User: The target is the heme utilization protein HuvX: MVEKQSHLANLAAYMQTNPEELLEKIAQDHHVTLTQVIQALPGAKIVDGSHFDAIWDEVTTWGEVLFLIHTGDVIAEISGELPSGSHSQKYFNLRHQKGLSGHIKAEHCQHIAFIERNFMKMSTASMIFLNHMGQAMFKIFVGRDEKHQLKADQLEKFRALAKKIN

The starting design is a 72-residue minibinder: MRKTPQEILREAAERVLKKDFKGEGLPLAAVFYFEELSPEEKREIVAEVRAKVAETGDENLESLLKLFERRL

Predicted structure:
Amino acid sequence: MVEKQSHLANLAAYMQTNPEELLEKIAQDHHVTLTQVIQALPGAKIVDGSHFDAIWDEVTTWGEVLFLIHTGDVIAEISGELPSGSHSQKYFNLRHQKGLSGHIKAEHCQHIAFIERNFMKMSTASMIFLNHMGQAMFKIFVGRDEKHQLKADQLEKFRALAKKIN
Amino acid sequence: MRKTPQEILREAAERVLKKDFKGEGLPLAAVFYFEELSPEEKREIVAEVRAKVAETGDENLESLLKLFERRL
Repeated sequence: MVEKQSHLANLAAYMQTNPEELLEKIAQDHHVTLTQVIQALPGAKIVDGSHFDAIWDEVTTWGEVLFLIHTGDVIAEISGELPSGSHSQKYFNLRHQKGLSGHIKAEHCQHIAFIERNFMKMSTASMIFLNHMGQAMFKIFVGRDEKHQLKADQLEKFRALAKKIN
Repeated sequence: MRKTPQEILREAAERVLKKDFKGEGLPLAAVFYFEELSPEEKREIVAEVRAKVAETGDENLESLLKLFERRL
């Protein structure tokens, strides 16, 4: 308990001086989970994974977003509309379509984090879906326009969603 | 014939310069390949990217350079 609180204070201080460092690198270097890093990130909003459906369904209405899978073995990006899904046989089954398709164990989602931060001298806004091991299942980023800026309509919706969900 | 980490990193730097990326996937991959390099190889890549930053003044490429420099 005391060691974890000291660790979180160290993380917050580190992130204040390294605001654009990769969150996964911070987790690795400090021997903590990604969830713990996000908990120490100023301005991040973390909600319970029970909001999975409400958040997913809202984002299906935003148009083209960036879906990212980042594991130790896979980095994959899929640009496109987020497909609808439905629960069956312990999976959230994505509607069959071109682009992103598949099956997600939504019940494994413990937390969903809303994060706005600068990275690579660019504004970013993302939702990170976190499992019970404190690892990212996947991330959904607000898309970019032709000028490499966040799509203003999606950013507005991102912020409204983050404010609405509790 | 498989691409070397150095070839992948040089391509990543060019994509950053051309704005041929949409999210954090490209810089994530670049950092992972950079960390696999020997110290001499890391210094070589940093020198190459630093020269390209000096030539172009590109802020995104400069940010990638700083990520690499922290891992020297």

What does the site look like?

Expert: It spans a target helix carrying E24 and K25, strands bearing L66, H70, E77, F119, K139 and F141, and loops that include L22, M120 and R144, so hydrophobic patches lie among charges. The binder meets it mainly with helices 2 and 4 and the loop after helix 1. All structures here are modeled, and every statement about binding is a prediction drawn from those models, not a measurement.

User: What does L28R do in binder helix 2?

Expert: Predicted binding is about the same. Like leucine, arginine rests against target L22 and H70, and it adds a hydrogen bond to H70 and a salt bridge to target E24. However, it sits near the positive target K139, which loses its salt bridge to binder E24. The gains and losses may cancel. The starting design remains the template, the best design so far and the one that receives the next mutation.

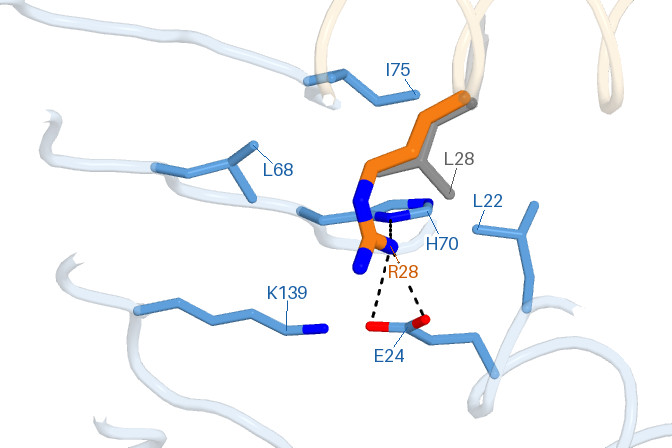
L28R near target L22, E24, H70 and K139, with the old side chain gray, the new one orange and target residues blue. Throughout, dashed lines are the polar contacts of just the one model drawn; some don't hold up in repeat predictions, and the text doesn't count them.

User: And V16G, in helix 1?

Expert: This design is expected to be a far weaker binder. V16 lies against target M120, and the glycine variant cannot be placed on the target with confidence. Removing the side chain probably costs that hydrophobic contact and may loosen the helix.

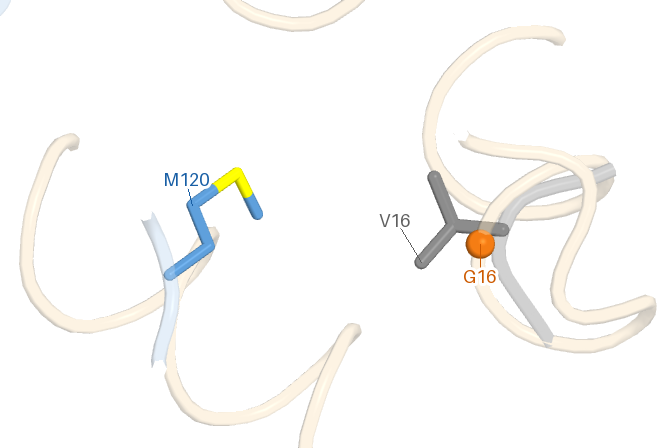
V16G beside target M120.

User: How about E59I+L64S in helix 4?

Expert: Predicted binding is far weaker. In the template, E59 touches target K121 and L64 touches target M120, but the variant has no reliable bound arrangement. A small polar serine may be a poor partner for methionine, although this design cannot separate the two mutations.

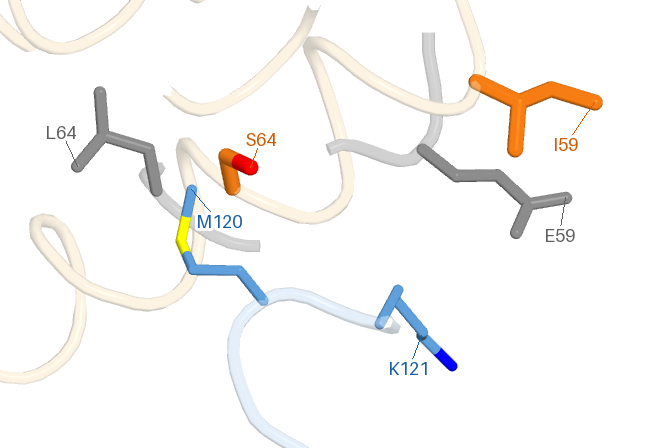
E59I+L64S laid onto the earlier design's pose, with target M120 and K121.

User: What happens with K22I+E24L?

Expert: It is expected to be a weaker binder. In the binder loop, K22 contacts target L66 and hydrogen bonds to target S79, whereas isoleucine only grazes them. In helix 2, L24 keeps contact with target F119 and F141, reaches target T124 and makes a backbone hydrogen bond to target E77, but cannot form glutamate's salt bridge with target K139. The lost polar pairings may explain the decline, with either mutation contributing.

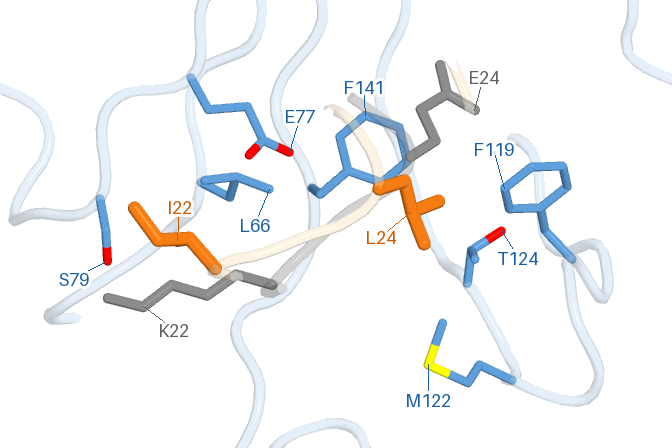
K22I+E24L with target L66, E77, S79, F119 and F141.

User: What about L64F?

Expert: Predicted binding is essentially unchanged. Phenylalanine takes over leucine's contact with target M120, and binder F21 now touches that methionine too. The position seems to accept a larger hydrophobic side chain without benefiting from it.

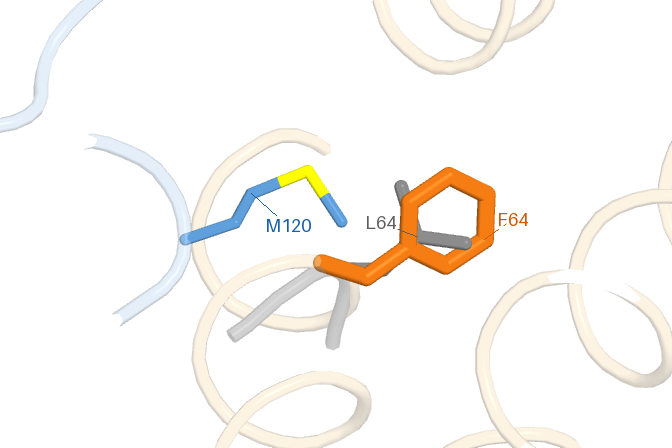
L64F next to target M120.

User: And E59P?

Expert: This is expected to bind about as well as the template, which is still the starting design. Proline meets target K121 as glutamate does, suggesting that the negative charge contributes little here.

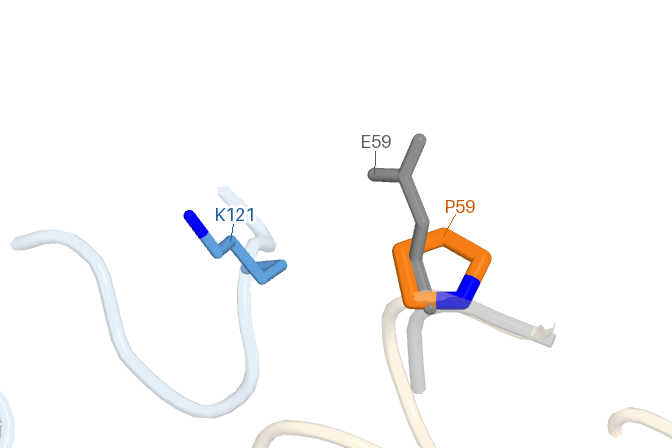
E59P next to target K121.

User: What does G23E do in the loop?

Expert: Predicted binding is stronger, and this design becomes the template. Glycine hardly reaches target L66 and E77. Glutamate lies against target L66 and F141, makes a backbone hydrogen bond to target E77 and forms a salt bridge with target R144. It plausibly suits this spot because its carbon stem covers hydrophobic surface while its tip meets a positive charge. Elsewhere, binder K22 gains contact with target E77 and binder L28 with target I75, while binder L67 leaves target F119.

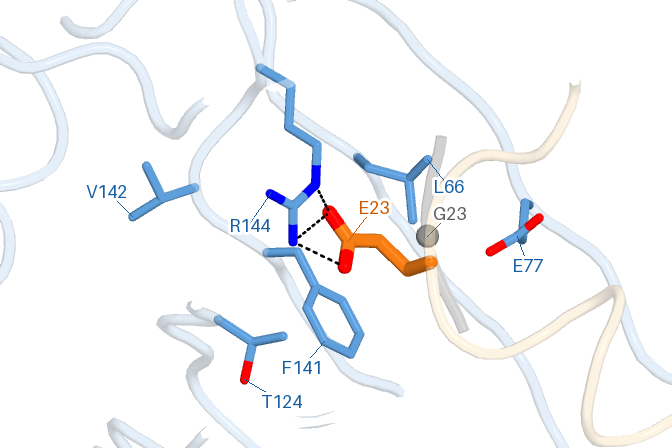
G23E among target L66, E77, F141 and R144.

User: How does A29W fare in helix 2?

Expert: Predicted binding stays level. Alanine only skims target I75, and tryptophan does no more despite its size. Binder L28 and F32 both lose contact with I75, at no evident cost.

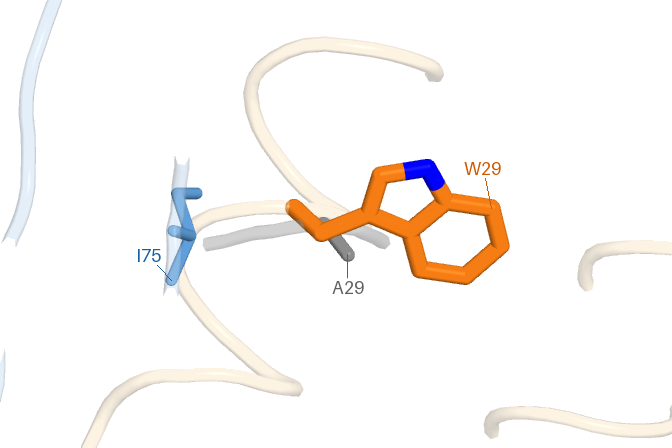
A29W near target I75.

User: What about E23L+E24W?

Expert: The design is expected to be a weaker binder. L23 touches target E77 but gives up target L66, F141 and the R144 salt bridge. W24 spreads over target F119, M120, T124, F141 and R144, yet loses the salt bridge to target K139. Binder K22 also comes away from its partners. Added hydrophobic surface and new contacts elsewhere apparently fail to compensate, though neither mutation can be blamed alone.

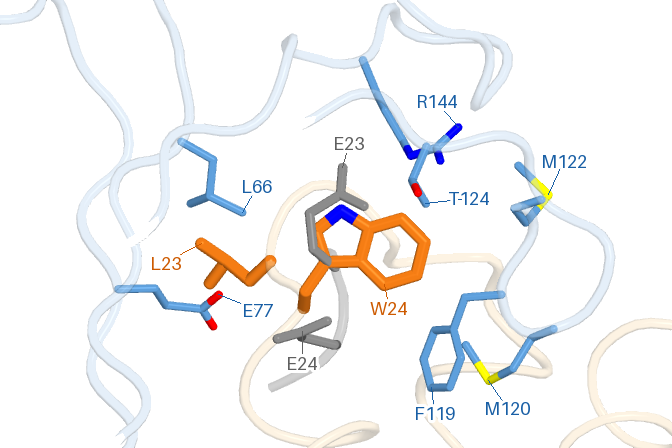
E23L+E24W with target L66, E77, F119, M120 and R144.

User: And E59P on the template carrying G23E?

Expert: Again, predicted binding is about the same. Either residue contacts target K121, and the rest of the interface is undisturbed. The proline is not carried forward.

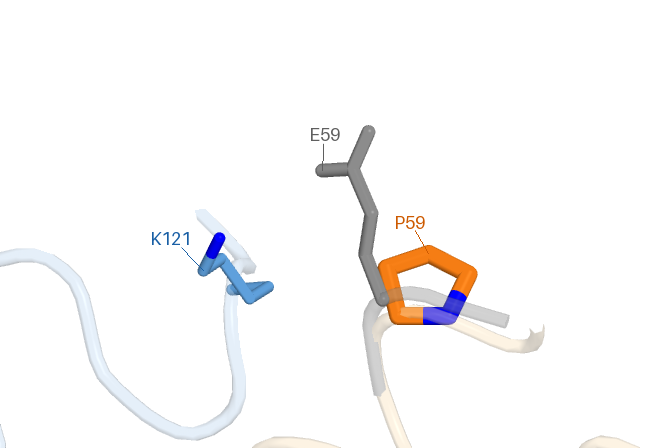
E59P beside target K121.

User: What does F21N do in the loop?

Expert: It makes predicted binding far weaker. F21 sits against target M122, and with asparagine no dependable placement of the binder emerges. An aromatic ring pairs well with methionine, so it may anchor the loop in a way that a small amide cannot.

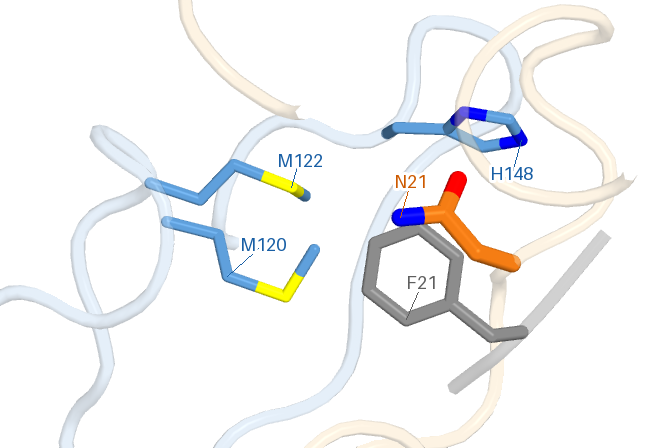
F21N with target M120, M122 and H148.

User: How about E59D?

Expert: It is expected to be a comparable binder. The shorter acid still touches target K121, while binder L28 slips off target I75. Together with the proline designs, this suggests that position 59 is tolerant.

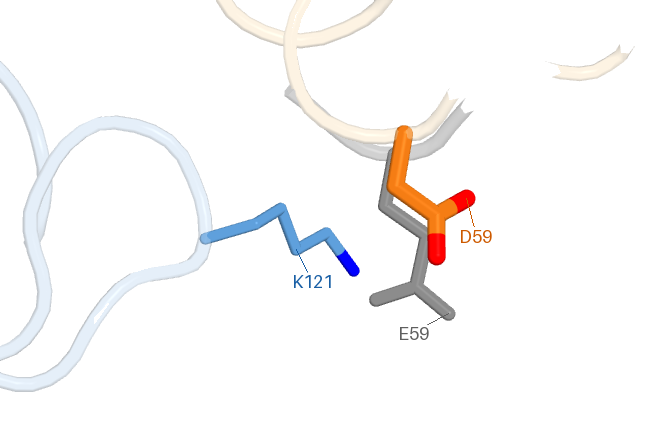
E59D beside target K121.

User: What happens with E24Y?

Expert: Predicted binding is far weaker. Tyrosine keeps glutamate's contacts with target L68, F119 and F141, and adds a hydrogen bond to target T124 and a backbone one to target E77, but the salt bridge to target K139 disappears. Leucine, tryptophan and tyrosine all remove this charge, and this design isolates the position. The acid therefore seems important. L28R breaks the same bridge without a net penalty, perhaps because it supplies another.

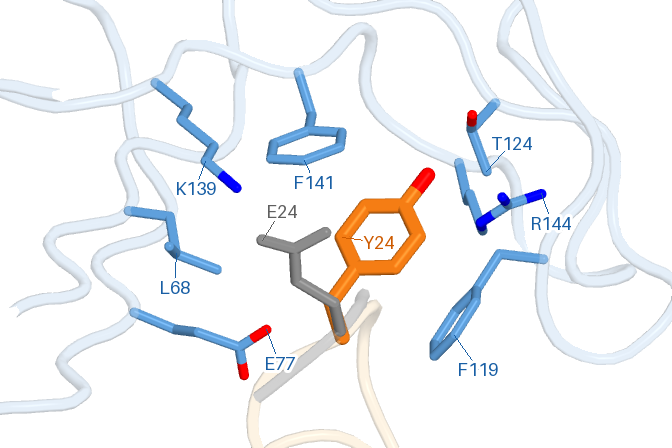
E24Y among target L68, F119, T124, K139 and F141.

User: And K22Y?

Expert: There is no appreciable change in predicted binding. Tyrosine lies along target L66, E77 and S79, the surface lysine covers, without the hydrogen bond to S79. That bond appears dispensable when the surface stays covered, so its loss alone may not explain K22I+E24L.

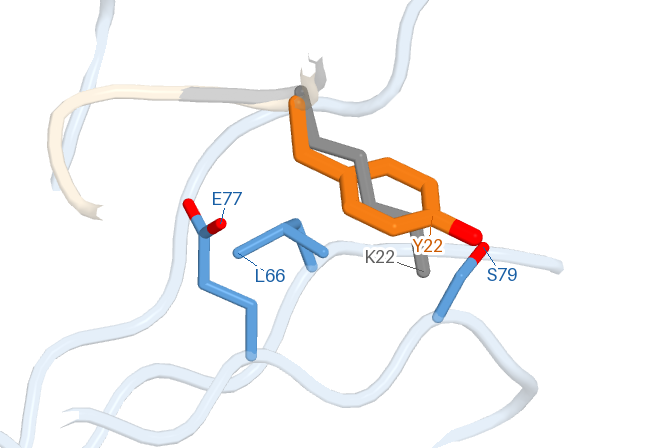
K22Y against target L66, E77 and S79.

User: What does F32N do in helix 2?

Expert: This design is expected to be a stronger binder, so the template now carries G23E+F32N. Phenylalanine leans on target I75, whereas asparagine hydrogen bonds to target K25, its amide oxygen being a natural acceptor for lysine. Binder L67 also gains target L22 and F119, and binder R71 trades its closeness to the positive target K25 for a salt bridge with target D29. The benefit may come from the new bond and these shifts together.

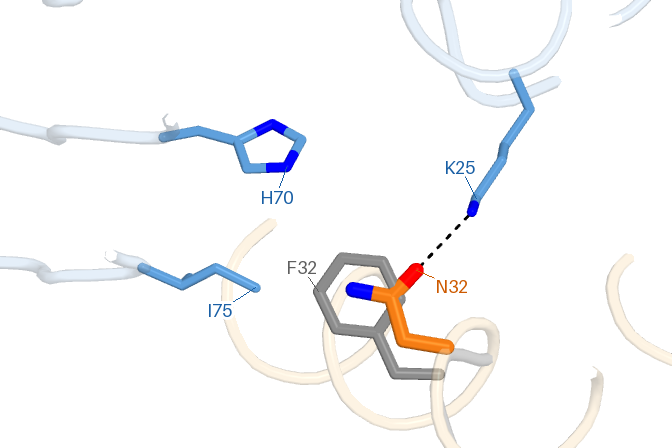
F32N with target K25, H70 and I75.

User: What about V16F?

Expert: Predicted binding is weaker. Phenylalanine still touches target M120, but binder L67 shifts from target F119 to M120, and binder F21 picks up target H148. The contacts offer no clear cause, though the ring may crowd its neighbors. Given the glycine result, valine's intermediate size seems to fit.

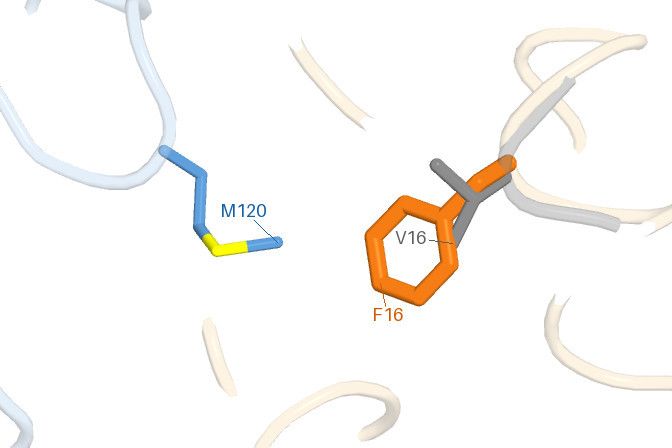
V16F beside target M120.

User: How does L67V fare in helix 4?

Expert: It is expected to be a weaker binder. Leucine reaches target E21, L22 and F119, while valine only brushes L22, and binder E24 loses contact with target L68. Valine is probably too short for this gap, and it is also less favorable in a helix.

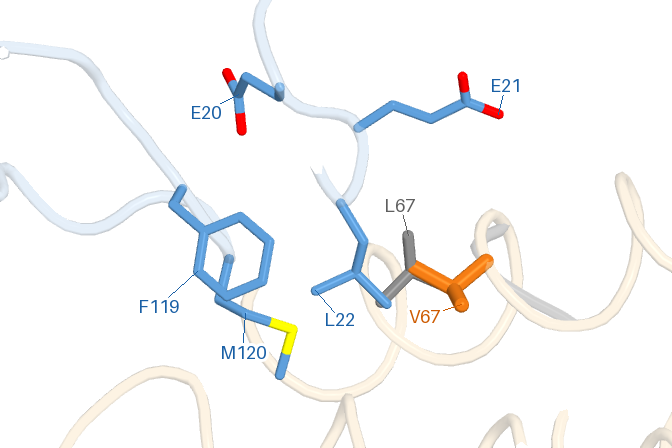
L67V near target E21, L22 and F119.

User: And L28M+S63G?

Expert: Predicted binding is stronger, and both mutations join the template. In helix 2, methionine keeps leucine's contacts with target L22 and H70 and extends to target K25 and I75. In helix 4, glycine largely gives up serine's contact with target M120. Binder F21 now meets target M120 and H148, and binder E24 hydrogen bonds to target H70, though some contacts lapse, including binder R71's bridge to target D29. Methionine's flexible reach may help, as may the room glycine leaves, but neither mutation is tested alone.

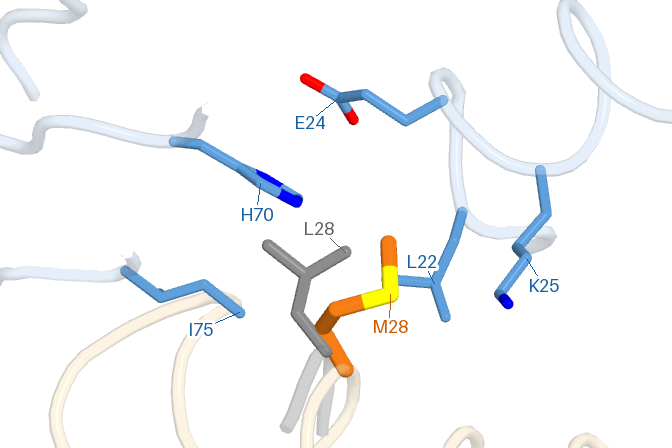
L28M with target L22, K25, H70 and I75.

User: Which design is best overall?

Expert: The one carrying G23E+L28M+F32N+S63G: MRKTPQEILREAAERVLKKDFKEEGLPMAAVNYFEELSPEEKREIVAEVRAKVAETGDENLEGLLKLFERRL

It is expected to be a far stronger binder than the starting design, and its interface is modeled with confidence.

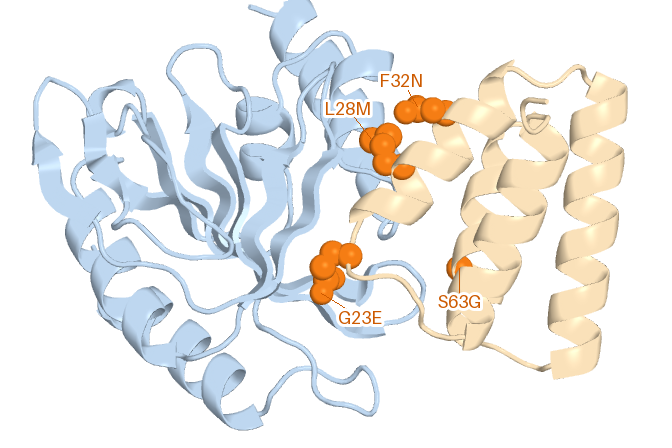
The whole final complex, with the target pale blue, the binder pale orange and side chains that differ from the start as orange spheres.

User: So what does this target want from a binder?

Expert: The predictions favor glutamates at binder positions 23 and 24, where they cover hydrophobic strand residues and pair with target R144 and K139, while the binder backbone from 23 to 25 hydrogen bonds to target E77. Around target F119, M120 and M122, they favor well-fitted hydrophobic groups: valine at binder position 16, phenylalanine at 21, leucine at 67, and leucine or phenylalanine at 64. Facing target K25, they favor asparagine at 32, along with methionine at 28 when it comes with glycine at 63.

Positions 29 and 59 appear tolerant, and 22 accepts lysine or tyrosine. The changes to avoid are replacing the acid at 24 with a hydrophobic or aromatic residue, making 21 small and polar, shortening 67, and making 16 much smaller or larger. The combination E59I+L64S is also strongly disfavored.